# Minibinder edits against a DUF3052 domain-containing protein

The target is a DUF3052 domain-containing protein from Bacillales.

Target sequence: MSEQDTLKKLNFKDHGQPVLVLNAPQAYAETESAFKGHIHRHPETGIQYDFVQVFGSSNDEIQVLAHTASHHLLEDGLFWLCYPKKTSKLYKGSDCSRETVAGLLSEEGFEPVRQVAIDEDWSALRFRKVDHIKKMTRSFAVTEKGKARIGELND

Starting binder: MERDLARELRALRRGRFNRRAYRRFLRRLLRYMRRARRRGDRRREAKAYEYMEEFLEVQADAYRNHQ

A model of the two together, with the target as the first chain:
């Protein structure tokens, strides 16, 4: 499969706009070649991004980078946190999992909404502000127990 | 420890692009933040985020001059 298939998985609509990609591993360079626009490795002054991708091999690393990157994200832009798979041989010492990464932006008001595989070493988890999700969750919960259960499962 | 991070940031700001030094600073910053979290020290945790923002600005400036 191709580098374009990875960008499709990330739901990226490429109009040549700059993207923010922090801390990417060397192996990601092939996928990065598919971006039409410039790849910024740090936030540029006066630029807000509709696509932000953060890599980290530990929960603390991801959280600190993601917190900073969140200030440069356009409203409801694509926000992906990438962490090592449990099966990765290159990142065996990582403390990351879907469960731990899912909670890293809770104080900033982000919920995980979708996970994809990037390659054999990396998973990506998309985040959205709770406000963009709450309406859909509330419209499906009709009982008090169902509402409470849905809220616990989404935490 | 906090004095060391501020001093190192100032040195990085004055210096040329140096990937190894940036990596070393990031490791120190993460260690500082982990310590603050274990102690429940919210002030120092907030400081770690401030250092990260400044560090990214330092890297941005250095990358522009590296080209």
């Amino acid at each position: 499969m191709s580098e374009q298939d990875t960008l499709k998985k990330l739901n990226f609509k490429d109009h040549g706009q700059p993207v923010l990609v922090l801390n990417a591993p060397q192996a990601y360079a092939e996928t990065e070649s598919a971006f039409k626009g410039h790849i910024h490795r740090h936030p540029e002054t006066g630029i807000q991004y509709d696509f932000v991708q953060v890599f980290g091999s530990s929960n603390d690393e991801i959280q600190v980078l993601a917190h900073t990157a969140s200030h440069h994200l356009l409203e409801d832009g694509l926000f992906w946190l990438c962490y090592p798979k449990k099966t990765s041989k290159l990142y065996k010492g990582s403390d990351c999992s879907r469960e731990t990464v899912a909670g890293l932006l809770s104080e900033e008001g982000f919920e995980p909404v979708r996970q994809v595989a990037i390659d054999e070493d990396w998973s990506a988890l998309r985040f959205r502000k709770v406000d963009h999700i709450k309406k859909m969750t509330r419209s499906f919960a009709v009982t008090e127990k169902g509402k409470a259960r849905i809220g616990e499962l989404n935490d | 420890m906090e004095r060391d991070l501020a001093r190192e940031l100032r040195a990085l700001r004055r210096g040329r692009f140096n990937r190894r030094a940036y990596r070393r600073f990031l490791r120190r910053l993460l260690r500082y933040m982990r310590r603050a979290r274990r102690r429940g020290d919210r002030r120092r945790e907030a400081k770690a985020y401030e250092y990260m923002e400044e560090f990214l600005e330092v890297q941005a400036d250095a990358y522009r001059n590296h080209q």

Nothing here was measured: all structures and effects on binding come from a structure prediction model.

## Binder helix 3

The first mutant combined Y49K and E53F and was predicted to bind worse than the starting design. Neither design could be placed reliably on the target, so no contacts explained the difference, and the edits could not be judged separately. Both were dropped.

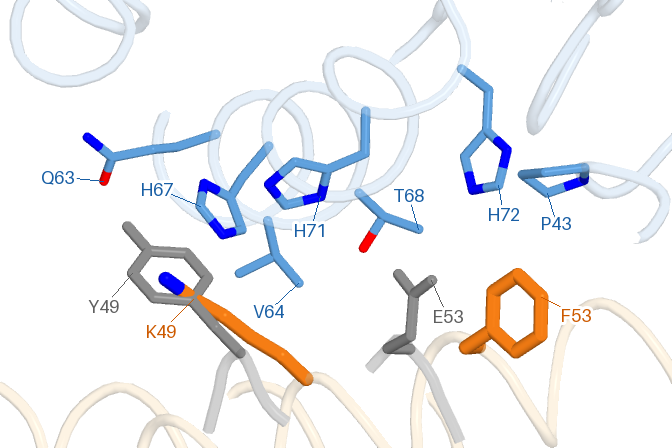
Y49K and E53F with target His67, Thr68, His71 and His72, showing old side chains in gray, new ones in orange and target residues in blue. The close-ups each come from a single predicted structure, whose polar contacts are dashed; the description keeps to bonds found in a majority of the models.

E57R was computed to be favorable and became the best design so far. The binder now took a defined position, with its Arg57 against His42 in a target loop. The target is acidic overall, so removing a negative charge may have helped, as may arginine's longer reach.

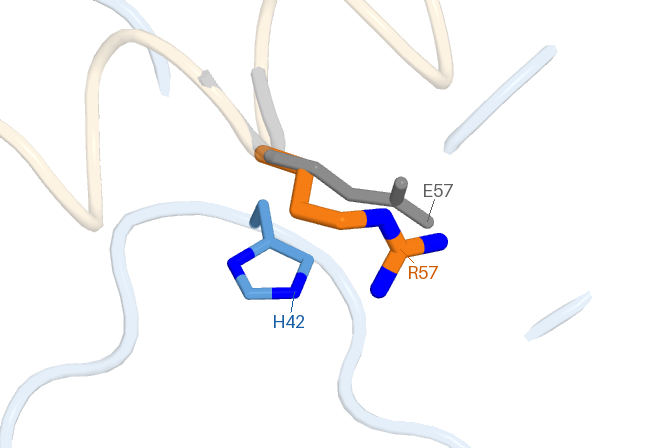
E57R with target His42, the old binder laid onto the new pose.

L56Y was predicted to bind far worse and was discarded. Binder Leu56 had sat among target Leu22, His42 and Leu65, whereas the tyrosine mutant had no dependable placement. The aromatic ring was probably too large for that space.

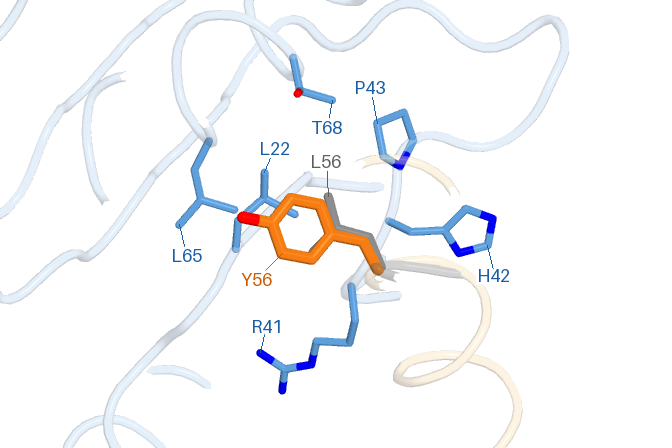
L56Y with target Leu22, His42 and Leu65, the mutant laid onto the earlier pose.

The next edit, A60L, was computed to be strongly unfavorable and was also dropped. Binder Ala60 had rested against target Arg41 and His42, and with leucine the model no longer settled on a complex. The helix likely passed too close to this loop to accommodate much more than a methyl group.

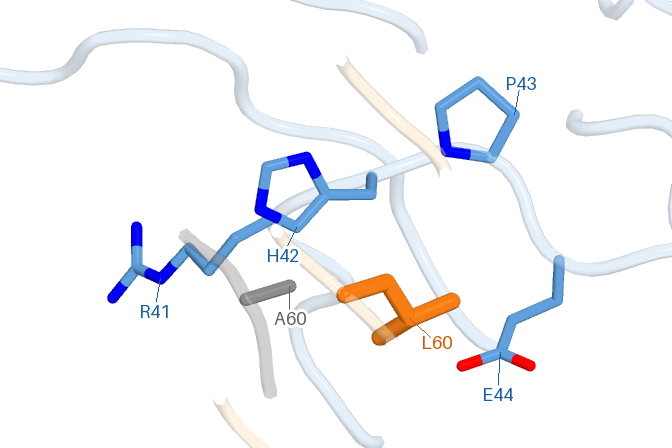
A60L with target Arg41 and His42.

## Binder helix 2 and the target helix at Asp60

L30I left predicted binding about the same, so leucine stayed. Binder Leu30 had touched target Asp60, Glu61 and Val64. The equally large isoleucine lost Val64 but kept the acidic pair, which apparently sufficed in this pose.

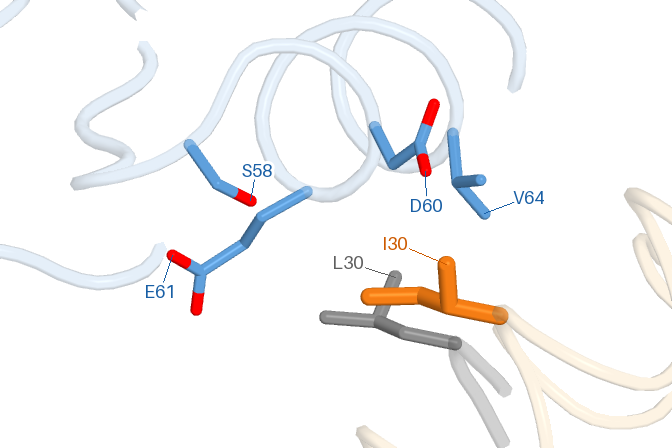
L30I with target Asp60, Glu61 and Val64.

The L26V mutant was predicted to bind better and was carried forward. The pose shifted: binder Leu26 had leaned on target Glu61, while Val26 met Asp60. Binder Leu30 moved from target Glu61 to Gln63, and Arg34 gained a hydrogen bond to that glutamine. Binder Arg37 traded its own bond to Gln63 for a salt bridge with target Glu107, and binder Met33 left target Val64. The shorter side chain may have let helix 2 reseat.

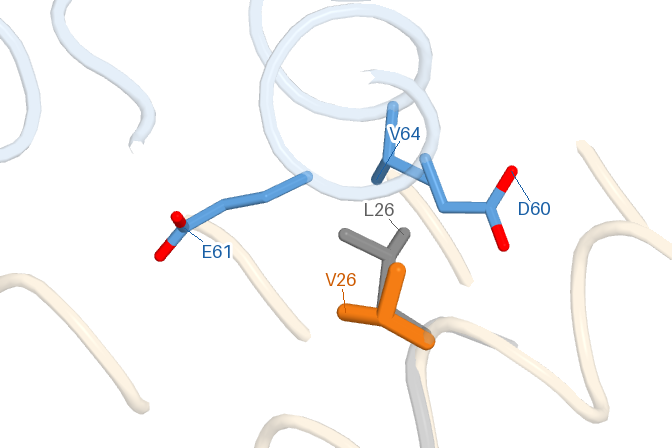
L26V with target Asp60, Glu61 and Val64, the old binder laid onto the new pose.

With L30V, the binder was predicted to bind worse, and the edit was rejected. Binder Leu30 had spanned target Asp60, Gln63 and Val64, but valine reached only Asp60. Helix 3 also lost contacts with target Leu65 and Thr68. Since isoleucine had been tolerated earlier, short reach seemed a likelier cause than branching near the backbone.

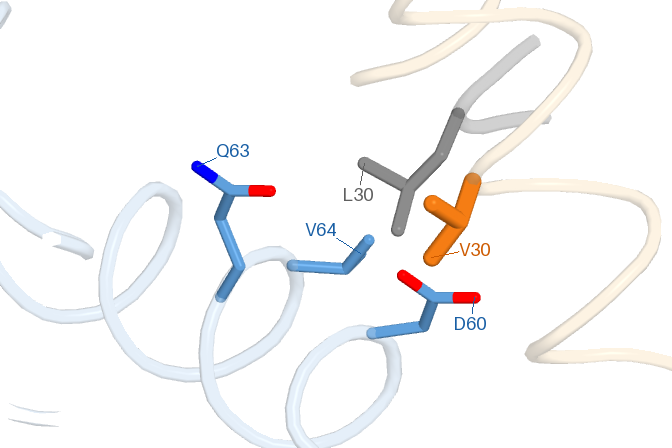
L30V with target Asp60, Gln63 and Val64.

## The target's Arg41–Pro43 loop and its surroundings

R57N was predicted to bind much worse than the best design so far and was set aside. Binder Arg57 had only grazed target His42 and Pro43, yet asparagine left the binder's placement uncertain. So light a contact did not readily explain the loss. Asparagine is short, polar and a poor helix former, any of which may have mattered.

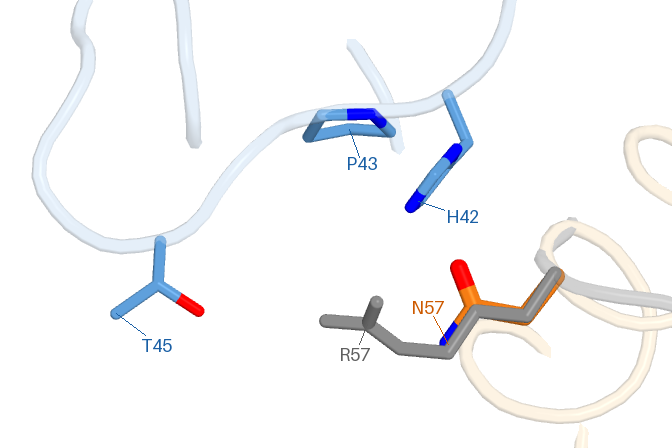
R57N with target His42 and Pro43, the mutant laid onto the earlier pose.

A60I was computed to be unfavorable, so alanine remained. Isoleucine touched target Arg41 and His42 just as alanine had, but binder Leu56 moved off target Leu65 and Thr68 toward His42. As with leucine here, extra bulk probably displaced helix 3.

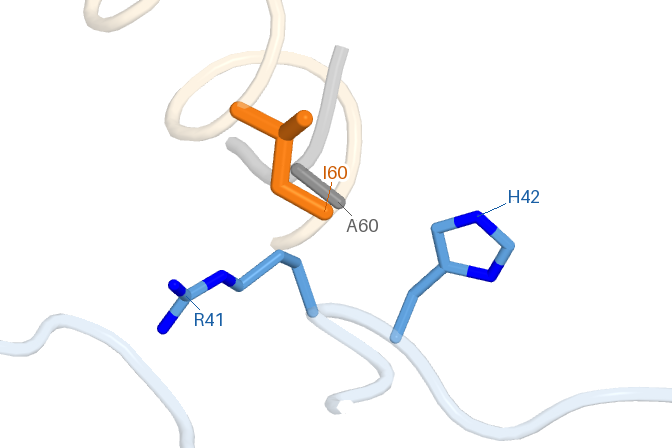
A60I with target Arg41 and His42.

A mutant pairing L30Y with R64H was predicted to bind worse and was not kept. Binder Tyr30 retained leucine's partners and added a hydrogen bond to target Gln63, while binder Arg34 lost its bonds to target Asp60 and Gln63. Binder Arg64 had hydrogen-bonded to target His42, but the shorter histidine made no lasting contact. Either edit could have been responsible.

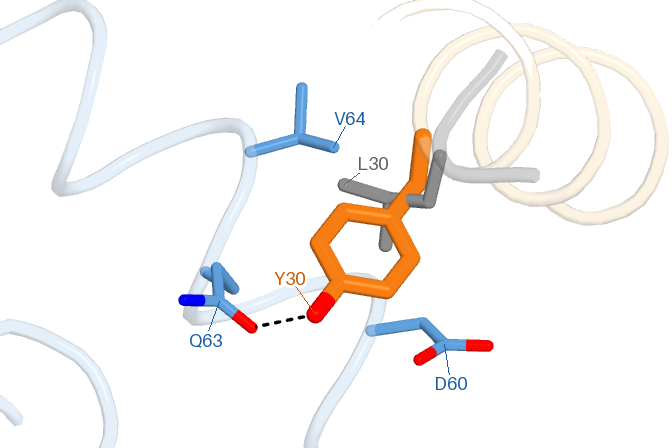
L30Y with target Asp60, Gln63 and Val64.

Y63F was computed to be roughly neutral, and tyrosine was retained. The binder's ring still lay against target Arg41, although the hydrogen bond to it disappeared. The hydroxyl therefore seemed to contribute little.

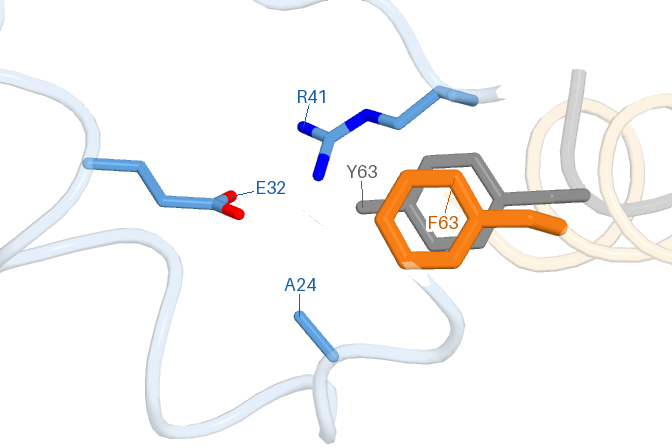
Y63F with target Ala24, Glu32 and Arg41.

Predicted binding hardly changed with R57L, so arginine stayed. Leucine rested on target His42, which arginine had only brushed. Elsewhere, binder Gln59 gained a hydrogen bond to target Glu61, and binder Arg34 lost its salt bridge to target Asp60. Position 57 apparently did not need a positive charge. Arginine and leucine both offer a helix-friendly hydrocarbon stretch without glutamate's negative charge, which could explain why they fared better than glutamate or asparagine.

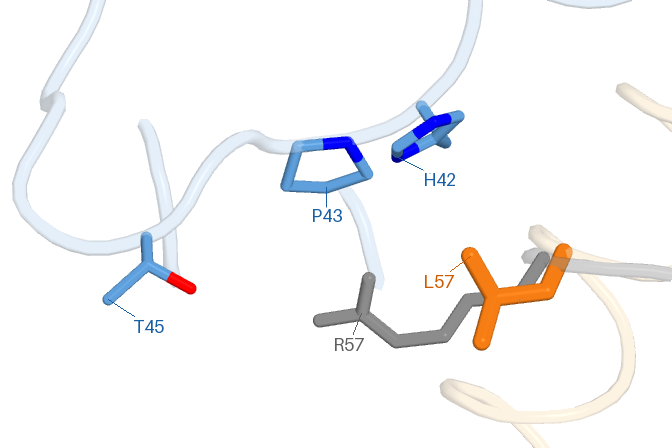
R57L with target His42, Pro43 and Thr45.

## The target helix from Val64 to His72

L56A was predicted to bind better and became the best design so far. Binder Leu56 had contacted target Leu22, Pro43, Leu65 and Thr68, whereas alanine only skimmed His42, Leu65 and Thr68. However, the backbone of binder Met52 gained a hydrogen bond to target Thr68, and binder Val26 reached target Val64, although the salt bridge to target Glu107 was lost. Together with the tyrosine result, this suggested that less bulk let helix 3 sit closer.

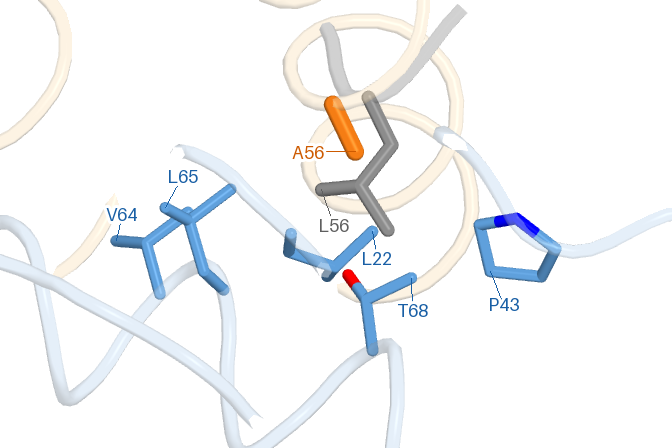
L56A with target Leu22, Pro43, Leu65 and Thr68.

M52S, computed to be favorable, was added next. Binder Met52 had lain against target Val64 and His67. Serine gave up those contacts, kept the backbone bond to target Thr68 and added a side-chain hydrogen bond to it. Binder Leu29 and Met33 took over Val64 and His67, respectively. A small hydroxyl side chain thus seemed to suit the threonine while making room for helix 2.

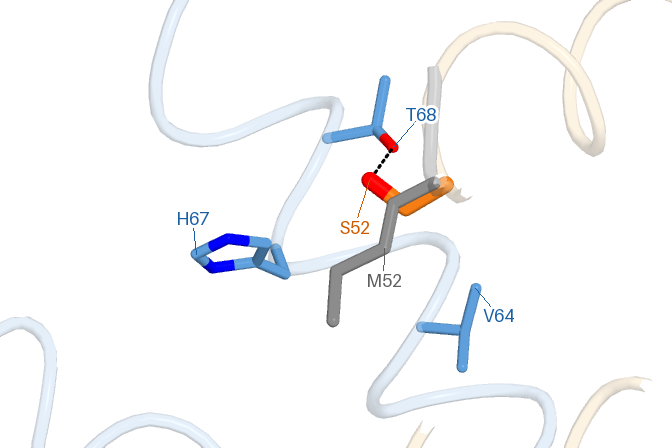
M52S with target Val64, His67 and Thr68.

The Y49L mutant was predicted to bind better and was adopted. Binder Tyr49 had touched target Thr68 and His71 and hydrogen-bonded to His72, while leucine kept only His71. These losses did not explain the gain, though a compact nonpolar side chain may have fitted the histidine ring more easily.

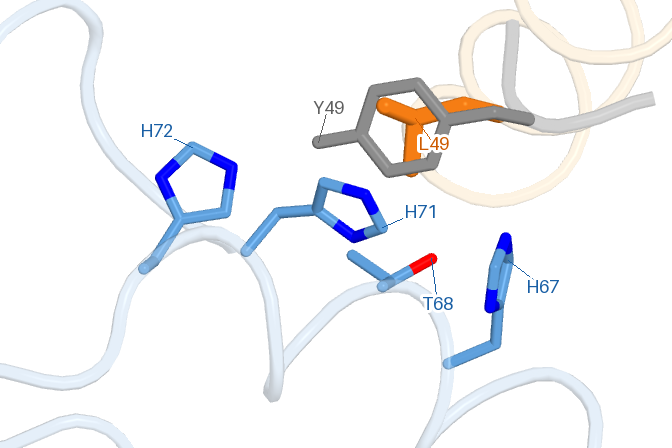
Y49L with target Thr68, His71 and His72.

Together, F55I and Q59L were computed to be favorable, and both were carried forward. Binder Phe55 had pressed against target Leu65, whereas isoleucine lightly touched Val64 and Leu65. Binder Leu59 lost glutamine's hydrogen bonds to target Asn23 and Glu61 but stayed against Asn23 and Leu65. Binder Tyr22 now hydrogen-bonded to target Glu61, and binder Tyr63 to target Arg41. Aliphatic side chains may have suited the surface around Leu65, but neither edit could be credited alone.

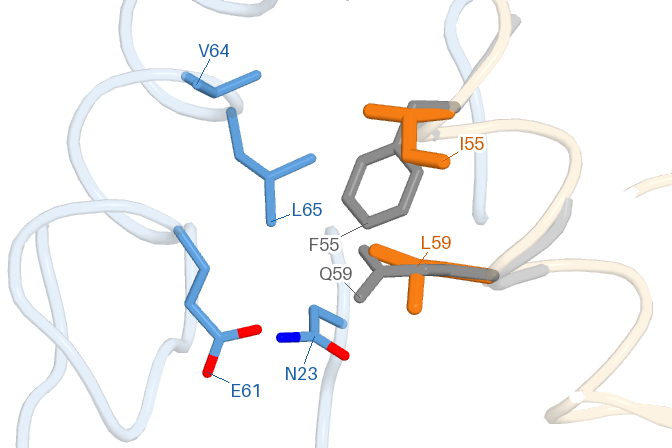
F55I and Q59L with target Asn23, Glu61, Val64 and Leu65.

I55V made little difference to predicted binding, so isoleucine stayed. Valine settled against target Val64 in place of isoleucine's faint contacts, and binder His66 lost a hydrogen bond to target Gln26. Position 55 appeared to accept either branched side chain.

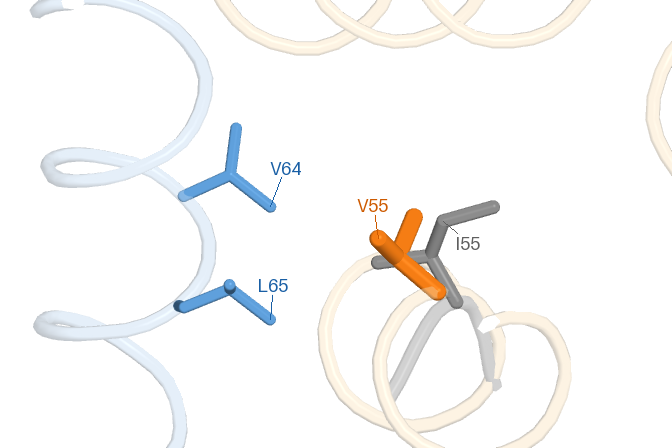
I55V with target Val64 and Leu65.

## What the predictions favor

The best design overall carried L26V, Y49L, M52S, F55I, L56A, E57R and Q59L. It had a confidently modelled interface and was predicted to bind far better than the start.

Final binder: MERDLARELRALRRGRFNRRAYRRFVRRLLRYMRRARRRGDRRREAKALEYSEEIARVLADAYRNHQ

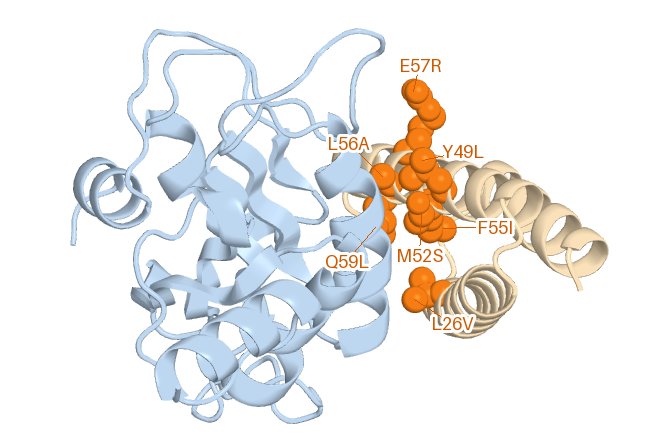
The final complex, with the target pale blue, the binder pale orange and side chains that differ from the start as orange spheres.

On binder helix 3, the predictions favor small residues where the target comes close: serine at 52 to bond with target Thr68, alanine at 56, and alanine at 60 against target Arg41 and His42. Around these, they favor leucine at 49 against target His71, arginine or leucine at 57 beside target His42, and an aromatic ring at 63 on target Arg41. Isoleucine or valine at 55, with leucine at 59, suits the region around target Leu65.

On helix 2, they favor valine at 26 and a leucine-sized residue at 30 along target Asp60 to Val64. Polar contacts complete the modelled interface, linking binder Tyr22, Arg34, Arg37 and Glu53 to target Glu61, Gln63, Glu108 and His72, respectively, though none of these binder residues was edited alone.

The predictions argue against bulk at binder positions 56 and 60, glutamate or asparagine at 57, and valine at 30. They also caution against judging a side chain only by its own contacts, since several favorable edits gave up contacts while neighboring residues gained them.